User: I have a minibinder of 89 residues against an HTH cro/C1-type domain-containing protein from Enterobacterales. How does it sit?

Target: MNKKNMKSHPLSLRLKKLIEIKGISKSDMARICNVTPQSVNSWFARGSIGKDSAIKLSDALHVSVAWILGEGKIEELPIAESREVKSFLTKSETKLLSIFNKLPSSDKEKLIEDLEQKQKYYETLYEELSNLRSRS

Starting design: PSEQELLEQMSETLYELIAVAKKDGKDVDRALELFKKFEAGELTDEEATEYESLINELLNLGPNTSDEMRALVIKYYELYAEWDKVDNQ

Predicted structure:
Amino acid sequence: MNKKNMKSHPLSLRLKKLIEIKGISKSDMARICNVTPQSVNSWFARGSIGKDSAIKLSDALHVSVAWILGEGKIEELPIAESREVKSFLTKSETKLLSIFNKLPSSDKEKLIEDLEQKQKYYETLYEELSNLRSRS
Amino acid sequence: PSEQELLEQMSETLYELIAVAKKDGKDVDRALELFKKFEAGELTDEEATEYESLINELLNLGPNTSDEMRALVIKYYELYAEWDKVDNQ
């Protein structure tokens, strides 16, 4: 029996690919989209995912809304950029992320550790200065 | 129980929640209308968003939630947890 099984709507095949590639479950989709499990099941049975849910999956999984809704080849799983996140970032934050994303994984981990240590240093310093002032 | 049986029991529990909420004096006519459209596969995109919002409100436990409503919400989430286990096998 070939892949013309009546249980699989073309859009449900894309949702199945998301499960496989992104390592999520239907229950993860329900939580991401804040919808009932029955709604997620209907997407697989009827191919009926709405725009709001597609946007939420797109943002959480970094996949274009258009691809989720059936545009383009299923083998071409594009990465979506969130415009809402970009609209809130300063110029410095945007540059930081661009540089960070080009680093090898081990360098990313080390940079995060170094930044966490620097943040802790400033928090401790602020606490010490506040304590000295309150004791005067 | 099978995934489909759990989903059916969850839908039955949602219907009971709507009925009890109406008995408790809440305005649930729109939620019932959209529930029926969902079961028939007739929701528009906009109606689906509204439906999920109304169901989430119905499931929201608070100090004014009746004991009968609270018991049904707990039952719904117990079924949800069982569905989650089956889905992740």
């Amino acid at each position: 029996m070939n892949k013309k099984n009546m249980k699989s709507h073309p859009l449900s095949l894309r949702l199945k690919k998301l499960i496989e590639i992104k390592g999520i479950s239907k229950s993860d989709m329900a939580r991401i989209c804040n919808v009932t499990p029955q709604s997620v099941n209907s997407w697989f049975a009827r191919g009926s995912i709405g725009k709001d849910s597609a946007i939420k999956l797109s943002d959480a999984l970094h996949v274009s809304v258009a691809w989720i809704l059936g545009e383009g080849k299923i083998e071409e799983l594009p990465i979506a950029e969130s415009r809402e996140v970009k609209s809130f970032l300063t110029k410095s934050e945007t540059k930081l992320l661009s540089i960070f994303n080009k680093l090898p994984s081990s360098d990313k981990e080390k940079l995060i550790e170094d930044l966490e240590q620097k943040q802790k240093y400033y928090e401790t310093l602020y606490e010490e200065l506040s304590n000295l002032r309150s004791r005067s | 129980p099978s995934e489909q049986e759990l989903l059916e029991q969850m839908s039955e529990t949602l219907y009971e929640l709507i009925a009890v909420a109406k008995k408790d004096g809440k305005d649930v006519d729109r939620a019932l209308e959209l529930f029926k459209k969902f079961e028939a596969g007739e929701l528009t995109d906009e109606e689906a968003t509204e439906y999920e919002s109304l169901i989430n409100e119905l499931l929201n436990l608070g100090p004014n939630t009746s004991d009968e409503m609270r018991a049904l919400v707990i039952k719904y989430y117990e079924l949800y947890a069982e569905w989650d286990k089956v889905d992740n096998q």

Reply: All structures and outcomes here are computed predictions, not laboratory measurements.

The binder's four helices meet a patch centred on target Pro37 and Gln38. Binder Leu7, Met10, Tyr80 and Trp83 gather around the proline, while Phe38 lies against target Gln38, Ser39 and Ser42. From helix 3, Glu52 and Asn56 hydrogen-bond to the target loop preceding the proline. Binder Glu3, Asp84, Asp87 and Asn88 make polar contacts around target Ser25, Lys26 and Ser27.

Each variant is built on and compared with the reference, the best design so far. Residues are the binder's unless marked as the target's.

User: What does Y80E do?

Reply: Predicted binding is reduced. Glu80, in helix 4, still touches target Pro37, as the tyrosine does. Aromatic rings pack well against proline, so a charged, flexible replacement probably makes a poorer partner.

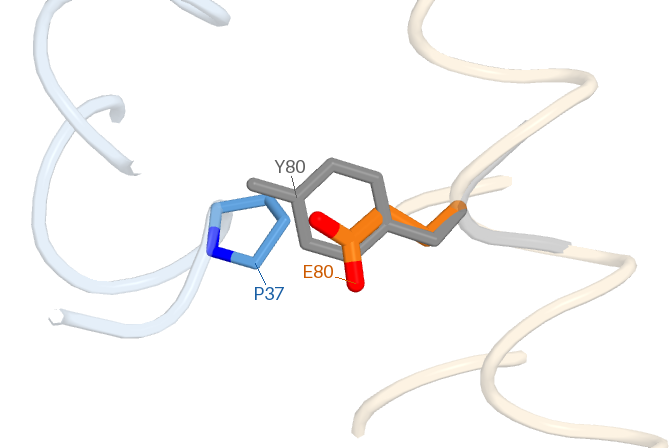
Y80E beside target Pro37, with the old side chain gray and overlaid on the new pose, the new one orange and target residues blue. The close-ups each come from a single predicted structure, whose polar contacts are dashed; only those that persist from model to model count as bonds in the text.

User: And L14K with G41K?

Reply: This variant underperforms badly in silico, and no reliable binding arrangement emerges. In the reference, Leu14 in helix 1 only grazes target Gln38, and loop residue Gly41 grazes target Arg46. One lysine might disturb helix packing, or the other repel the arginine, but their effects cannot be separated.

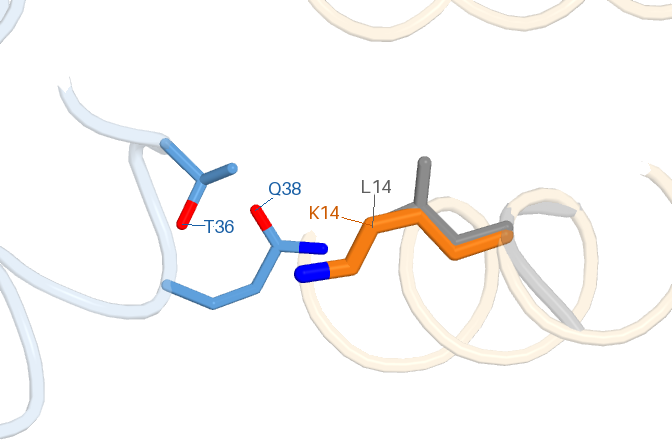
L14K near target Thr36 and Gln38, placed on the reference pose.

User: What about Y77K with D84A, both in helix 4?

Reply: Predicted binding is improved, and this becomes the reference. Position 77 has no consistent target contact with either side chain. Ala84 merely brushes target Ser27, giving up the aspartate's hydrogen bond there and its salt bridge to target Arg31, while Ile55 gains packing on target Thr36. These contacts do not explain the gain, and neither mutation can claim it alone.

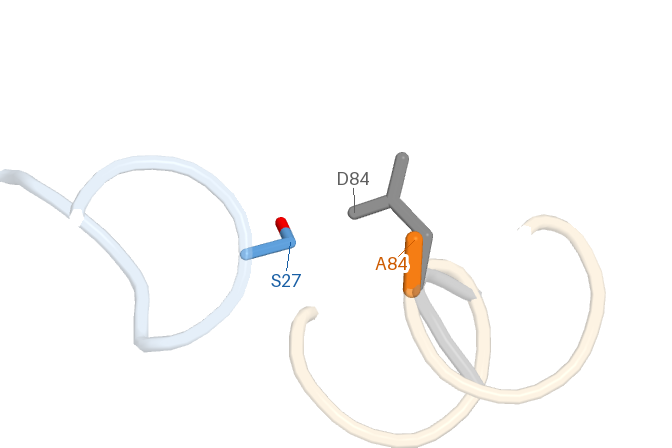
D84A beside target Ser27, with the old binder overlaid.

User: How do I55L and Y80T fare together?

Reply: The variant is expected to be a weaker binder. Position 55, in helix 3, still meets target Thr36, and position 80 still meets target Pro37, but Asp87 loses a hydrogen bond to target Ser25. Removing the ring at 80 is a plausible cause, given Y80E, although the leucine may contribute.

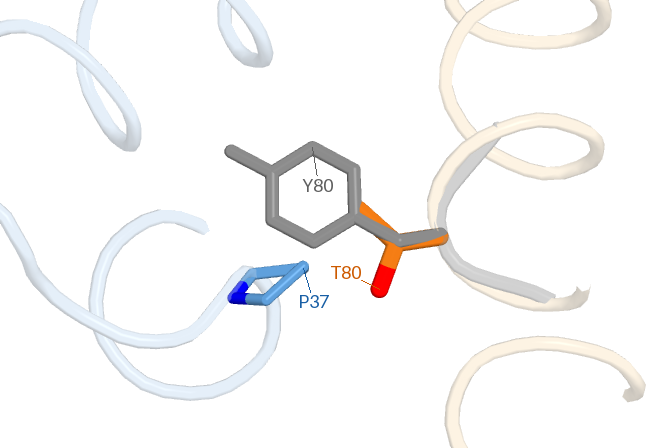
Y80T beside target Pro37, with the old binder overlaid.

User: What happens with F38A and T49S?

Reply: They are predicted to destabilize the complex greatly. Alanine in helix 2 loses the phenylalanine's packing on target Gln38, Ser39 and Ser42. In helix 3, Thr49's hydrogen bond to target Asp52 fades to a light touch with serine. Asp87 also loses its bond to target Ser25, and a new bond from Leu7's backbone to target Gln38 apparently cannot compensate.

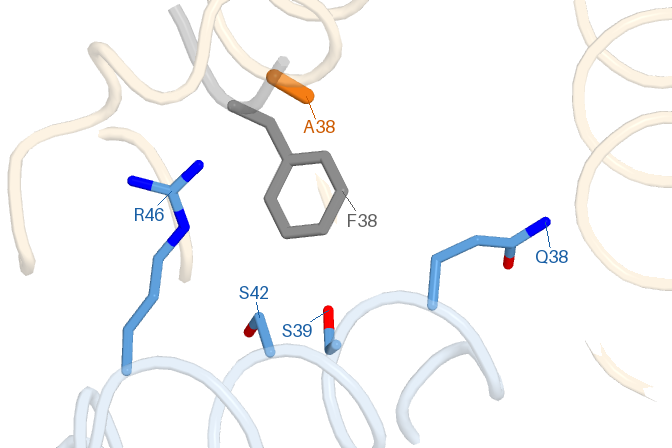
F38A with target Gln38, Ser39, Ser42 and Arg46.

User: And L7K by itself?

Reply: Predicted binding is sharply reduced, with no dependable placement on the target. Leu7, in helix 1, normally nestles against target Pro37, Gln38 and Asn41. Lysine probably fits poorly because its charge would sit in a closely packed spot that suits a nonpolar side chain.

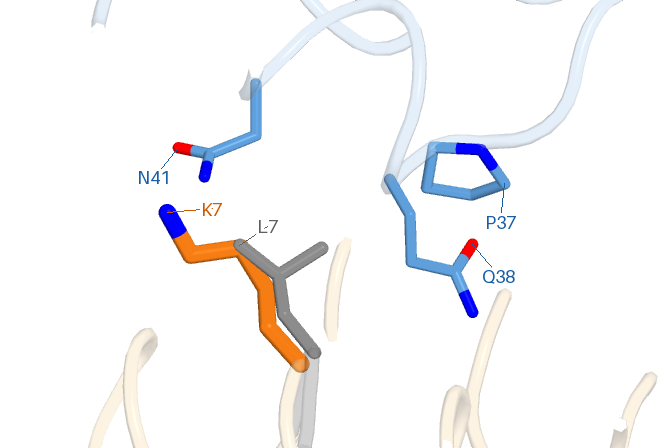
L7K near target Pro37, Gln38 and Asn41, placed on the reference pose.

User: What comes of pairing F38I with D87N?

Reply: A much weaker binder is expected. Ile38 reaches the same target residues as the phenylalanine, but the binder shifts and Leu7 leaves target Gln38. In helix 4, Asn87 only skims target Ser25, Lys26 and Ser27, where the aspartate makes hydrogen bonds. A negative charge likely suits those backbone amides and the nearby lysine better. New packing by Asp45 on target Gly50 and Trp83 on target Ala30 does not make up the difference.

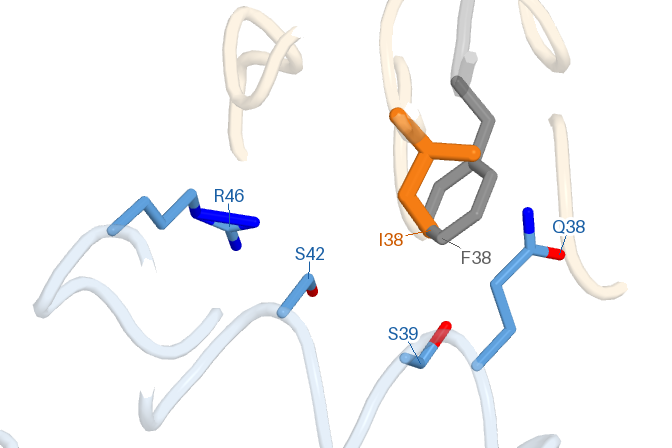
F38I with target Gln38, Ser39, Ser42 and Arg46.

User: How about E52R?

Reply: It strongly underperforms in silico and yields no trustworthy pose. Glu52 rests on target Val35 and hydrogen-bonds to target Ser39 and the backbone of target Thr36. Arginine is longer, positive and a donor rather than an acceptor, so it probably cannot reproduce that arrangement.

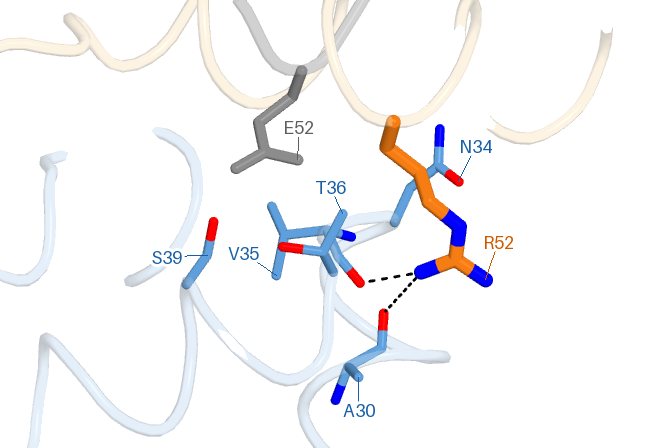
E52R with target Ala30, Asn34, Val35, Thr36 and Ser39.

User: What does Y80W do?

Reply: It is predicted to stabilize the complex and joins Y77K and D84A in the reference. Tryptophan keeps the tyrosine's contact with target Pro37 and extends to target Thr36, from which Ile55 draws back. Tyr76 gains packing on target Gln38. The broader ring plausibly covers this surface more fully.

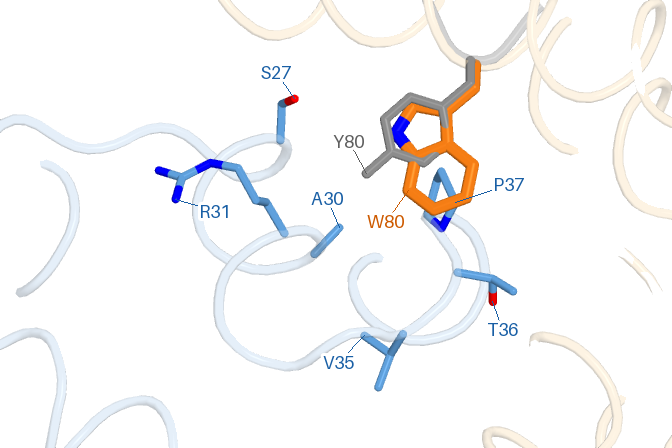
Y80W with target Ser27, Ala30, Arg31, Val35, Thr36 and Pro37.

User: And N56Q, in helix 3?

Reply: Predicted binding is essentially unchanged, so Asn56 stays. The longer glutamine trades a hydrogen bond to the backbone of target Asn34 for a glancing contact, suggesting that this bond contributes little.

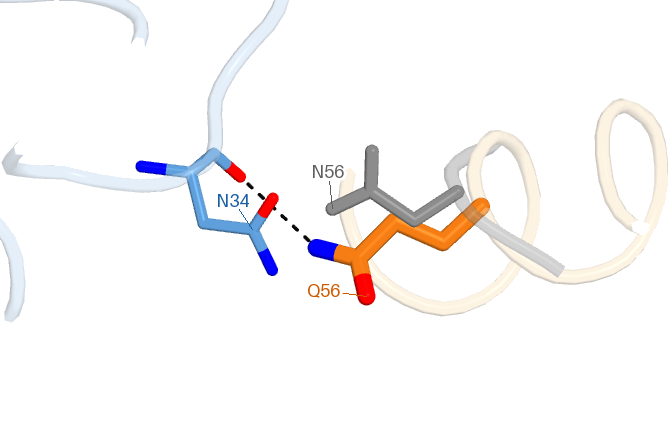
N56Q beside target Asn34.

User: What about D45E, in the same helix?

Reply: It performs about like the reference in silico and is not kept. Both acids lie against target Gly50 and hydrogen-bond to the backbone of target Lys51. Glutamate adds packing on that lysine, without evident benefit.

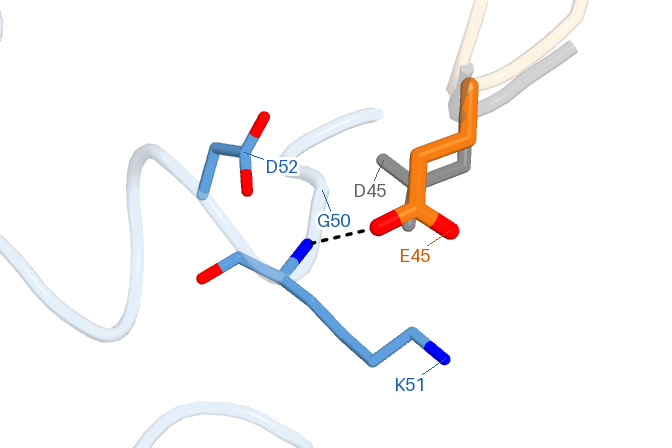
D45E with target Gly50, Lys51 and Asp52.

User: How do E39Q and W83M turn out?

Reply: Predicted binding is greatly reduced. Position 39, in helix 2, goes from no lasting contact to brushing target Arg46. In helix 4, Trp83 spans target Lys26, Ser27 and Pro37, whereas methionine reaches only the proline. Leu7 slips off that proline, and Asp87 loses its bond to the backbone of target Lys26 while gaining one to target Ser27. Losing the broad ring seems the likelier cause, though it is not tested alone.

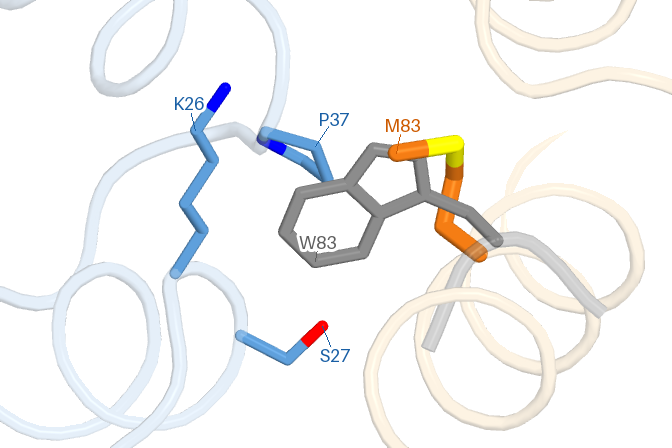
W83M with target Lys26, Ser27 and Pro37.

User: And I55M?

Reply: Predicted binding stays about level, and Ile55 is retained. Both side chains just graze target Thr36, so exchanging one nonpolar shape for another apparently matters little here.

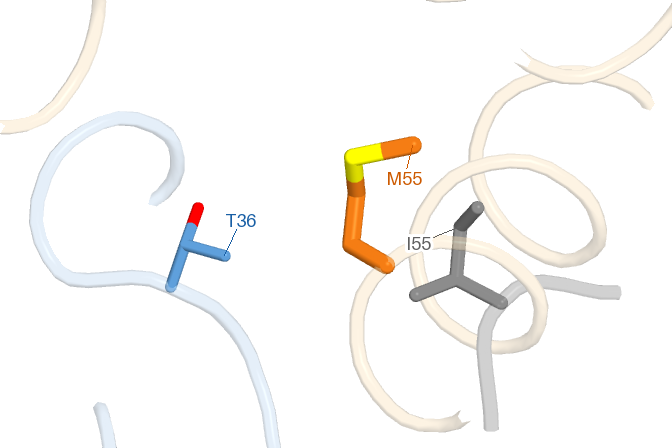
I55M beside target Thr36.

User: What about E39W with I55R?

Reply: This variant is expected to bind far more weakly, and its position on the target is uncertain. Glu39 has no regular contact and Ile55 hardly reaches target Thr36, so lost contacts do not explain it. A bulky ring or a new charge might disrupt neighbouring residues, but either mutation could be responsible.

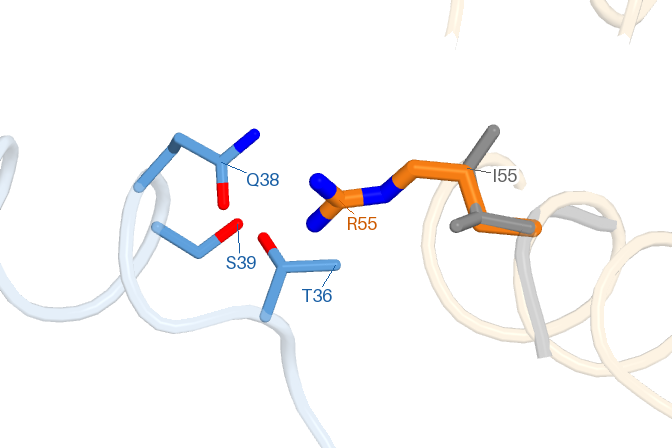
I55R near target Thr36, Gln38 and Ser39, placed on the reference pose.

User: What does F38I do without D87N?

Reply: It is predicted to destabilize the complex severely. Here isoleucine holds none of the phenylalanine's contacts with target Gln38, Ser39 and Ser42, and Tyr76 loses its packing on that glutamine. Together with the earlier variants at 38, this suggests that the site needs the reach and flat face of a ring, beyond simple hydrophobicity.

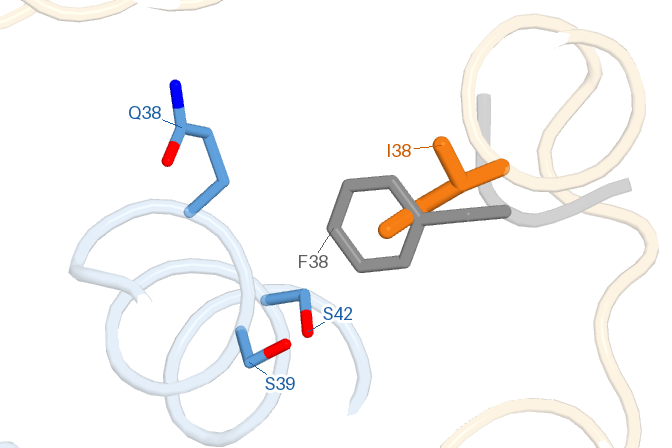
F38I with target Gln38, Ser39 and Ser42.

User: And L7E with S11R, both in helix 1?

Reply: The pair underperforms by a wide margin in silico. Glu7 hydrogen-bonds to target Asn41 but gives up the leucine's packing, while position 11 only brushes target Gln38 before and after. Tyr76 loses its packing on that glutamine, and Asn88 gains a bond to target Ser27. Position 7 may dislike either charge, although Arg11 could share the blame.

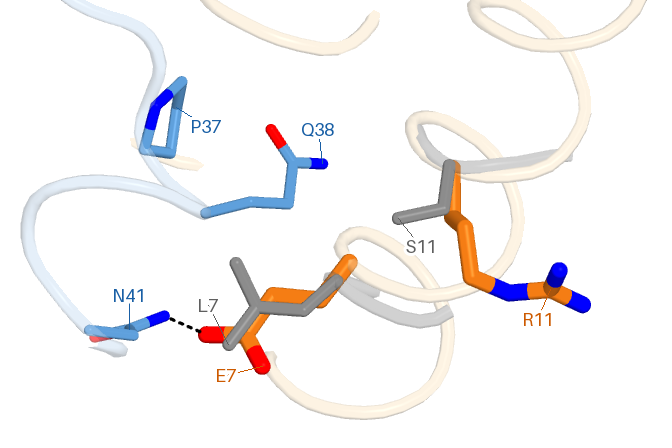
L7E and S11R with target Pro37, Gln38 and Asn41.

User: How does L7K behave alongside D87E?

Reply: Predicted binding is heavily reduced. Lys7 meets target Asn41 but, unlike leucine, misses target Pro37 and Gln38. Glu87 keeps the aspartate's backbone bond to target Lys26 and loses the one to target Ser27, which Asn88 now bonds. Glu3's salt bridge to target Lys26 also disappears. Since L7K alone is so damaging in an earlier reference, this says little about D87E.

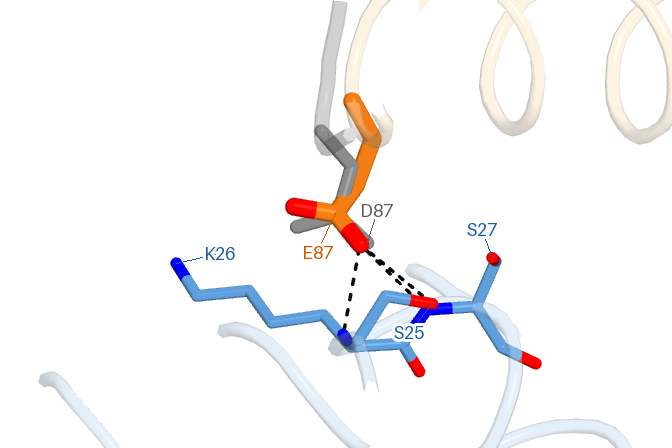
D87E with target Ser25, Lys26 and Ser27.

User: What about W80F?

Reply: It is expected to bind about as well as the reference, so Trp80 stays. Phenylalanine keeps target Pro37 and exchanges target Thr36 for target Ala30 and Arg31. Ser11 and Glu52 gain hydrogen bonds to target Gln38 and Thr36 respectively, while Phe38 loses target Ser42 and Tyr76 loses its packing on target Gln38. Since this smaller ring matches tryptophan, size alone cannot explain the advantage over tyrosine.

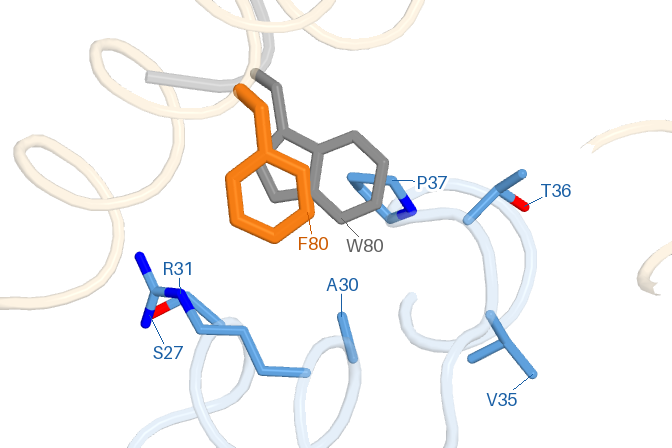
W80F with target Ser27, Ala30, Arg31, Val35, Thr36 and Pro37.

User: And Y76L, in helix 4?

Reply: It underperforms in silico. Tyr76 both packs against and hydrogen-bonds to target Gln38, whereas leucine makes no stable contact. Met10 picks up packing on the glutamine, but probably cannot replace the tyrosine's ring and hydroxyl.

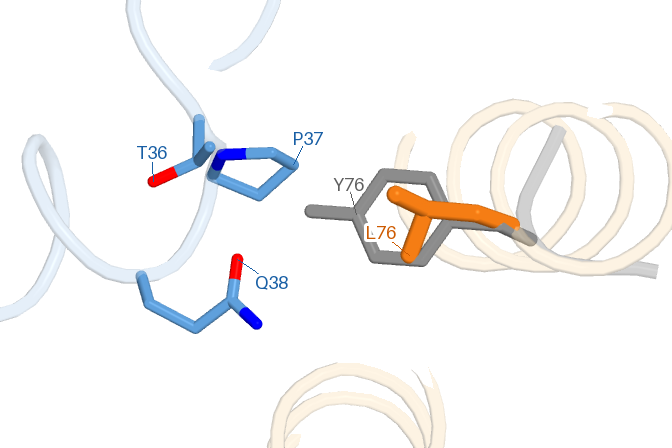
Y76L with target Thr36, Pro37 and Gln38.

User: Which design comes out best overall?

Reply: The one carrying Y77K, Y80W and D84A. It is expected to be a much stronger binder than the starting design, and its interface is modelled with confidence.

Final design: PSEQELLEQMSETLYELIAVAKKDGKDVDRALELFKKFEAGELTDEEATEYESLINELLNLGPNTSDEMRALVIKYKELWAEWAKVDNQ

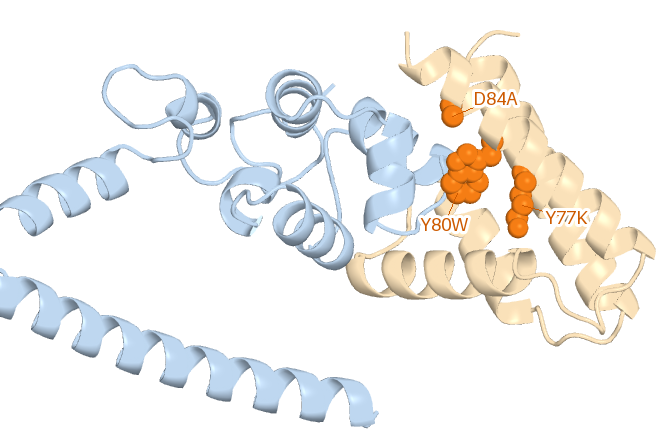
The whole final complex, with the target pale blue, the binder pale orange and side chains that differ from the start as orange spheres.

User: So what does this target want from a binder?

Reply: The predictions favor nonpolar and aromatic side chains around target Pro37 and Gln38: leucine at binder position 7, phenylalanine at 38, tyrosine at 76, and tryptophan or phenylalanine at 80. They also favor Trp83 spanning the proline and target Lys26 and Ser27, though that evidence comes from a paired mutation.

Beside this core, they favor acids that accept hydrogen bonds from the target backbone, namely Glu52 at target Thr36 and, less certainly, Asp87 at target Lys26 and Ser27. There is more freedom at 45, 55 and 56, where glutamate, methionine and glutamine respectively leave predicted binding unchanged. Lys77 and Ala84 are supported only as a pair.

The changes to avoid, according to the predictions, are a charge at 7, arginine at 52, and replacing the rings at 38, 76, 80 or 83 with smaller, nonaromatic side chains.